Designing a minibinder against an SDR family oxidoreductase

A lysine stands at the start of a beta strand in this target, offering a binder both a charged tip and a long hydrocarbon stem. The protein is an SDR family oxidoreductase from Pseudomonadota, possibly just one domain, and the site takes in that strand and nearby helices and loops.

Target sequence: MHGLLKAGASDEQPAKVINIASIDGLRLNPWETYSYQASKAAVINLTKRLAARLVKDGILVTGIAPGAFASEMNKAARDLGDIVGQHVPAGRIGNDEDMAGVAIYLASRAGNYVVGETIAVDGGVVHAFLTESWEVDPSGAH

Starting binder, 64 residues: MSILDLLKPDPDDDPDVDQVVLIIDDAAAAMDEDGYWPAVKILIKYDDDGRITDVRTKPRKVKL

Co-folded model of the target and the binder:
């Protein structure tokens, strides 16, 4: 078994497994979809467990957690991309080049020290989102 | 097929492949009735400078 797996990892290019998760496993969404949200968090943790099992075999496991992308919308929904983009900190939804770039990084030699990590590719929705403040500005300026 | 089975050499694959990448689409929630998720097996060749010279893709299913 191990010899066959390492054939795909020969020549200092380890084999790669990239799980396409969802930002719904990293942040809360407002819908009453408890089992769905729990399953998406579970996929992110499973990526870590698979990574731990497979790293000694020269197989590097990572994940991508996409936000809103045009390729996941039908034609009618593409007209809504500008509206959805206004709610994204980066000001737009993702495109095919955004997804390709992270996948290439993870698959290439540049990603050979990234193991078990899931990268949010979402224009900042998970990690760079500021809500409107209902609190008084501490400076008093408003 | 398991992840390990999918990473095995396939008799129909080019034997000079330098890297295998498996992309599993867990977010699509497209698990079929037998418990398999859609996946893409990607076969990559590199030149001596580390630049990609060939990419082939094959649709697959995987059971996690």
């Amino acid at each position: 078994m191990h010899g066959l797996l390492k054939a795909g990892a020969s020549d200092e290019q380890p084999a790669k497994v990239i799980n396409i998760a969802s930002i719904d496993g990293l942040r809360l969404n407002p819908w009453e979809t408890y089992s769905y949200q729990a399953s998406k968090a579970a996929v992110i943790n499973l990526t870590k467990r698979l990574a731990a099992r497979l790293v000694k075999d020269g197989i590097l496991v990572t994940g991508i957690a996409p936000g809103a992308f045009a390729s996941e919308m039908n034609k009618a929904a593409r007209d809504l991309g500008d509206i959805v983009g206004q709610h994204v900190p980066a000001g737009r939804i993702g495109n095919d080049e955004d997804m390709a770039g992270v996948a290439i990084y993870l698959a290439s030699r540049a990603g050979n020290y990234v193991v078990g990590e899931t990268i949010a590719v979402d224009g900042g929705v998970v990690h760079a989102f500021l809500t409107e403040s209902w609190e008084v500005d501490p400076s008093g300026a408003h | 097929m398991s992840i390990l089975d999918l990473l095995k050499p396939d008799p129909d694959d080019d034997p000079d492949v330098d890297q295998v990448v498996l992309i599993i689409d867990d977010a699509a929630a497209a698990m079929d009735e037998d418990g398999y998720w859609p996946a893409v097996k990607i076969l990559i060749k590199y030149d001596d400078d580390g630049r990609i010279t060939d990419v082939r893709t094959k649709p697959r299913k995987v059971k996690l």

All structures and binding effects here are computed, and none has been measured. The binder's first strand pairs with the target's from Lys16 to Ile20, while its first helix lies against target Leu50, Ala15 and Ile59. Every swap is in the binder, and each mutant is built on and compared with the reference, the best design so far.

1. Swapping proline 9 to leucine and valine 21 to proline decreases predicted affinity. Pro9 rests on target Leu4, and Val21 on target Lys16 and Ala107, but the mutant has no reliable pose. Proline fits poorly within a strand and may distort the pairing, though either swap could be responsible.

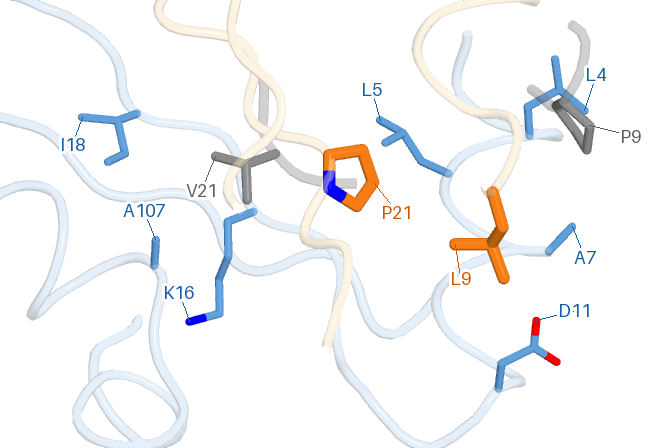
Proline 9 to leucine and valine 21 to proline near target Leu4, Lys16 and Ala107, with old side chains gray, new ones orange and target residues blue. These views use one predicted model apiece and draw its polar contacts as dashes; the description keeps to bonds found in a majority of the models.

2. Aspartate 26 to glutamate leaves predicted affinity about the same. This loop position keeps its backbone hydrogen bond with target Ile20 and its contact with Val43. It touches target Asn19 but loses its backbone bond to Lys40, while binder Ile23 picks up target Ile18. The gains and loss seem to cancel.

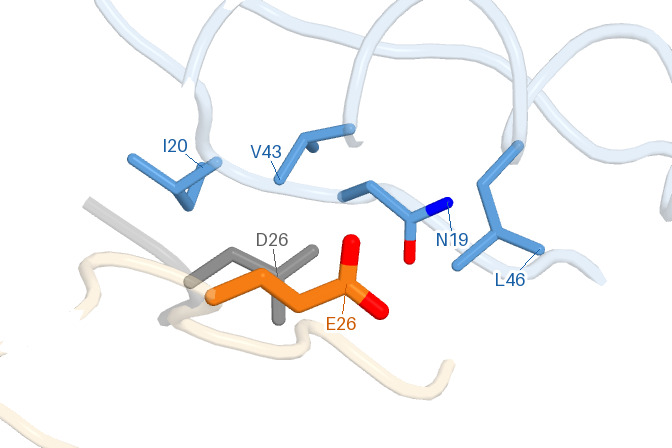
Aspartate 26 to glutamate beside target Asn19, Ile20 and Val43.

3. With glutamine 19 to arginine and isoleucine 24 to valine, the mutant is a much poorer predicted binder. Gln19 lies against target Gln13 and hydrogen-bonds to the backbone of Pro14 and Ala107, while Ile24 covers target Val17. No dependable pose remains. Arginine may be too long for those bonds and valine too short for that contact.

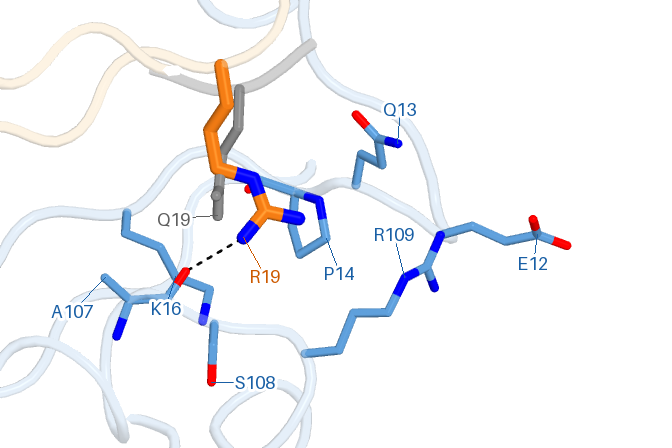
Glutamine 19 to arginine near target Gln13, Pro14 and Ala107.

4. Leucine 22 to aspartate plus aspartate 26 to glutamate is predicted to destabilize the complex severely, leaving its arrangement uncertain. Glu26 was tolerated alone, so suspicion falls on Asp22. Aspartate is a poor strand former, and the backbone here has to pair with target Lys16 and Ile18.

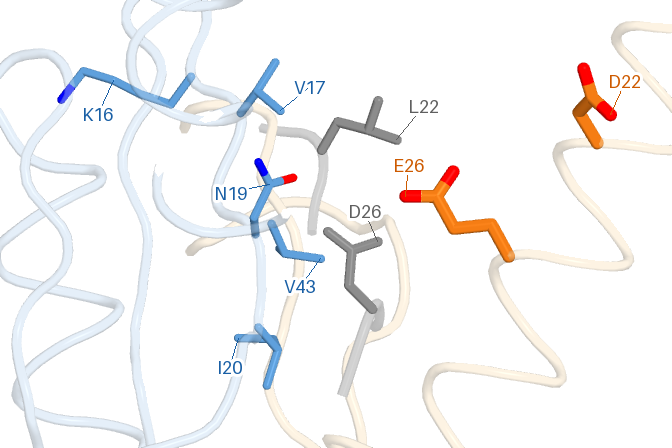
Leucine 22 to aspartate and aspartate 26 to glutamate, overlaid on the earlier pose near target Lys16, Val17 and Val43.

5. Leucine 22 to phenylalanine gives a comparable predicted binder. The backbone bonds with target Lys16 and Ile18 survive, and the ring reaches Val17. The pose shifts, bringing binder Leu4 against target Arg53. There seems to be room for a larger hydrophobe, but no advantage in it.

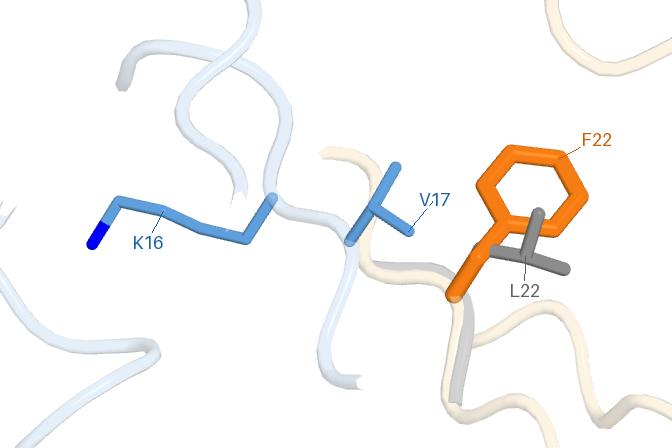
Leucine 22 to phenylalanine beside target Lys16 and Val17.

6. Valine 21 to aspartate sharply decreases predicted affinity. Valine's contacts with target Lys16 and Ala107 give way to an unresolved pose. An acid beside a lysine might look attractive, but this position probably needs a nonpolar, strand-favoring side chain against the lysine's stem.

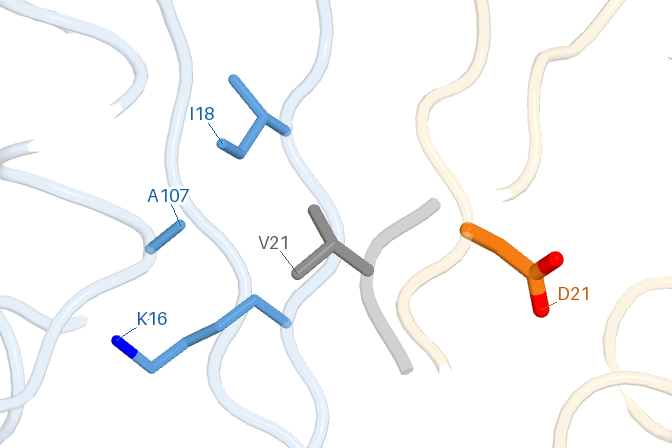
Valine 21 to aspartate, overlaid on the earlier pose near target Lys16, Ile18 and Ala107.

7. Aspartate 26 to proline is predicted to stabilize the complex, and this mutant becomes the reference. The backbone bonds to target Ile20 and Lys40 go, but the ring nestles against Asn19, Val43 and Leu46. Binder Asp25 forms a salt bridge with target Lys40, Ile3 reaches target Leu54, and Ile23 meets target Ile18. Proline plausibly stiffens the loop while covering a hydrophobic patch.

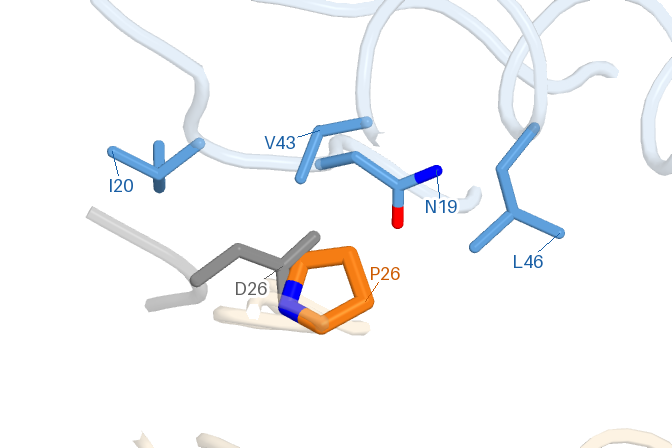
Aspartate 26 to proline beside target Asn19, Val43 and Leu46.

8. Combining valine 21 to isoleucine with isoleucine 23 to lysine makes a far poorer predicted binder. In the reference, Val21 touches target Lys16 and Ile18, and Ile23 touches target Ile18 and Ile20. The mutant cannot be placed reliably. A charge among those isoleucines is the likelier problem, although extra bulk at 21 could contribute.

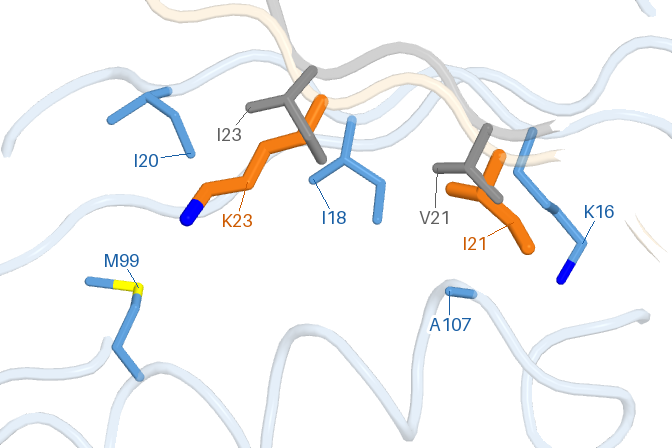
Valine 21 to isoleucine and isoleucine 23 to lysine near target Lys16, Ile18 and Ile20.

9. Leucine 4 to phenylalanine and aspartate 18 to glutamine together decrease predicted affinity greatly. Leu4 only grazes target Leu54, Asp57 and Ile59, whereas the ring presses on Arg53 and Leu54. Position 18 stays marginal near target Gln13. Despite new contacts elsewhere, binder Ile3 loses target Leu54, and Pro26 loses target Asn19 and Leu46. The ring may be nudging the binder out of place, but its effect is not isolated.

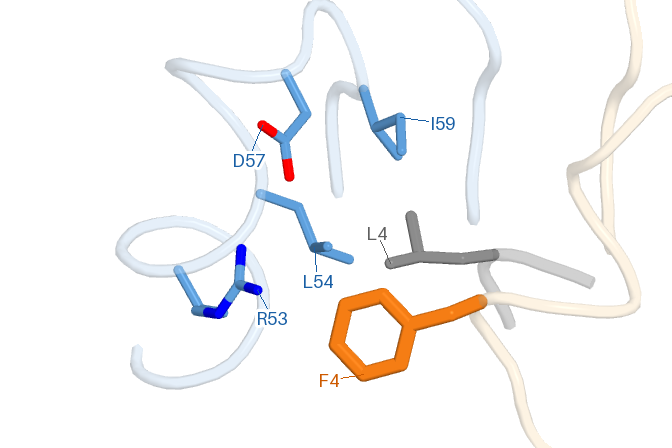
Leucine 4 to phenylalanine near target Arg53, Leu54, Asp57 and Ile59.

10. Glutamine 19 to isoleucine is predicted to destabilize the complex strongly, and no credible pose emerges. Isoleucine suits strands, but it cannot replace the amide's hydrogen bonds to the backbone of target Pro14 and Ala107. Those bonds probably anchor this end of the strand.

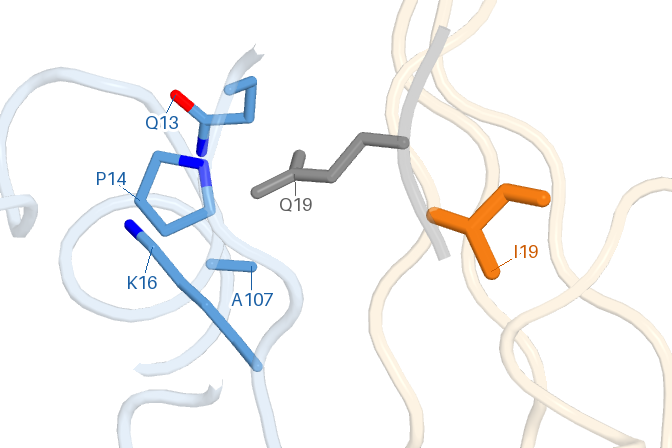
Glutamine 19 to isoleucine near target Gln13, Pro14 and Ala107.

11. After leucine 4 to tyrosine and leucine 22 to glutamate, predicted affinity decreases steeply. The binder has no well-defined placement. Glu22 puts a charge where leucine met target Val17, and Tyr4 adds bulk near target Leu54. Both echo earlier unfavorable mutants, so either could be the cause.

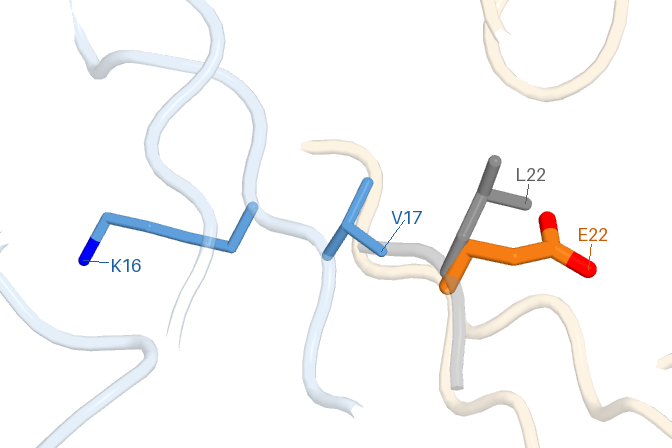
Leucine 22 to glutamate beside target Lys16 and Val17.

12. Leucine 4 to alanine with isoleucine 42 to valine yields a better predicted binder, and both swaps carry forward. Ala4 gives up leucine's light touch on the target, and position 42, in the binder's second strand, makes no lasting contact before or after. Binder Leu22 and Ile23 even lose target Val17 and Ile18, respectively. The contacts do not explain the gain.

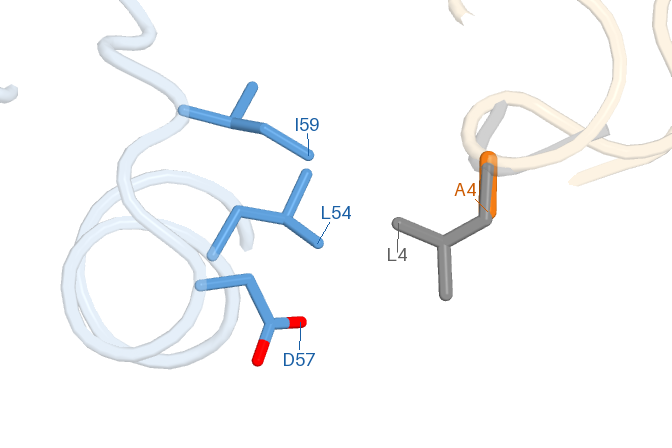
Leucine 4 to alanine near target Leu54, Asp57 and Ile59.

13. Tyrosine 46 to asparagine causes a large decrease in predicted affinity. The ring, on the binder's second strand, leans on target Gln13, and asparagine loses that contact. The bond from binder Gln19 to target Pro14 also goes, as does the backbone pairing of binder Val20 with target Lys16. Tyrosine apparently braces this end of the interface.

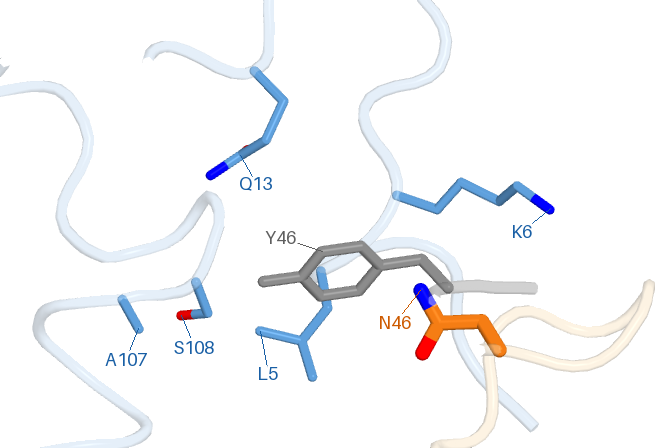
Tyrosine 46 to asparagine near target Gln13, Ala107 and Ser108.

14. Alanine 4 to leucine and tryptophan 37 to phenylalanine increase predicted affinity, giving a new reference. The restored Leu4 again brushes target Leu54, Asp57 and Ile59, while neither ring at 37, in the second strand, holds a target contact. Packing within the binder might matter, but neither swap can be credited separately.

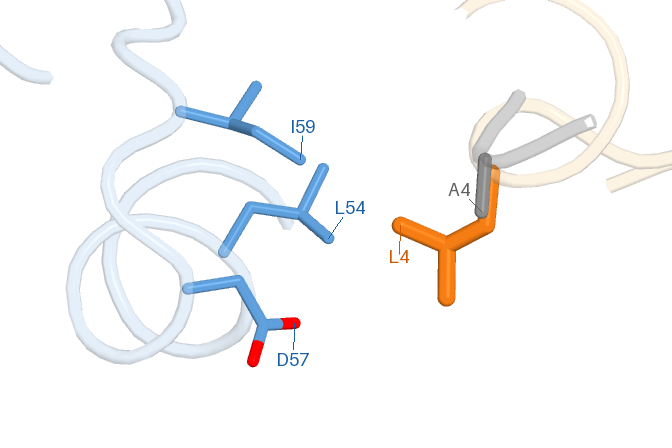
Alanine 4 to leucine near target Leu54, Asp57 and Ile59.

15. Glutamine 19 to proline together with proline 26 to alanine is predicted to destabilize the complex greatly. The pose becomes uncertain, perhaps because both ends of the strand suffer. Pro19 lacks the amide that bonds to target Pro14 and Ala107, and Ala26 lacks the ring that covers target Val43 and Leu46.

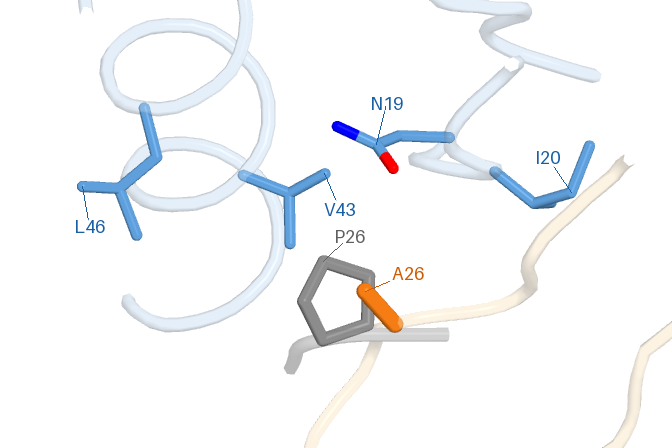
Proline 26 to alanine beside target Asn19, Val43 and Leu46.

16. The mutant with glutamine 19 to serine and isoleucine 24 to valine is a much poorer predicted binder. Ser19 still touches target Gln13 but makes no hydrogen bond to Pro14 or Ala107. Val24 keeps its backbone pairing but loses target Val17. Binder Ala27 and Ile52 also leave target Lys40 and Ile104, respectively, and new contacts with target Ala107 and Arg109 evidently do not compensate. Both replacements may simply be too short.

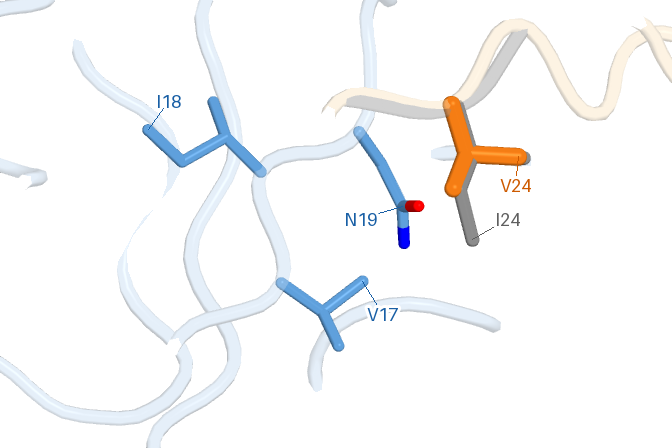
Isoleucine 24 to valine beside target Val17, Ile18 and Asn19.

17. Tyrosine 46 to leucine decreases predicted affinity by a wide margin. Leucine only skims target Gln13, where tyrosine made firm contact. Taken with the asparagine result, this suggests that hydrophobicity is not enough and that tyrosine's reach or flat ring matters.

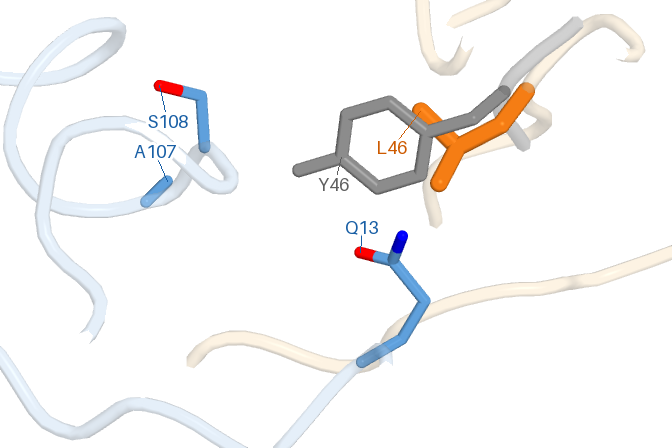
Tyrosine 46 to leucine near target Gln13, Ala107 and Ser108.

The best design is mutant 14, a far better predicted binder than the start, with a confidently modelled interface. It carries aspartate 26 to proline, tryptophan 37 to phenylalanine and isoleucine 42 to valine, with position 4 back at leucine.

Final sequence: MSILDLLKPDPDDDPDVDQVVLIIDPAAAAMDEDGYFPAVKVLIKYDDDGRITDVRTKPRKVKL

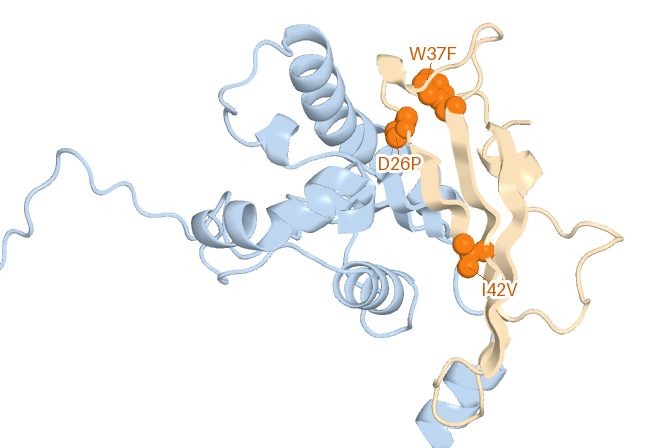
The final complex, with the target pale blue, the binder pale orange and side chains that differ from the start as orange spheres.

The predictions favor a binder strand whose backbone pairs with target Lys16, Ile18 and Ile20 through positions 20, 22 and 24. Its side chains should be nonpolar: valine at 21, leucine or phenylalanine at 22, and isoleucine at 23 and 24. At one end, they favor Gln19 bonding to the target backbone at Pro14 and Ala107, with Tyr46 against target Gln13. At the other, they favor Pro26 on target Val43 and Leu46, with Asp25 reaching target Lys40. Binder Ile3 and Leu7 supply hydrophobic contacts from the helix, though neither was varied.

The predictions argue against aspartate at 21 and against replacing Gln19 or shrinking Tyr46. On weaker evidence from paired swaps, they also disfavor charges at 22 and 23, proline at 21, valine at 24 and aromatic rings at 4.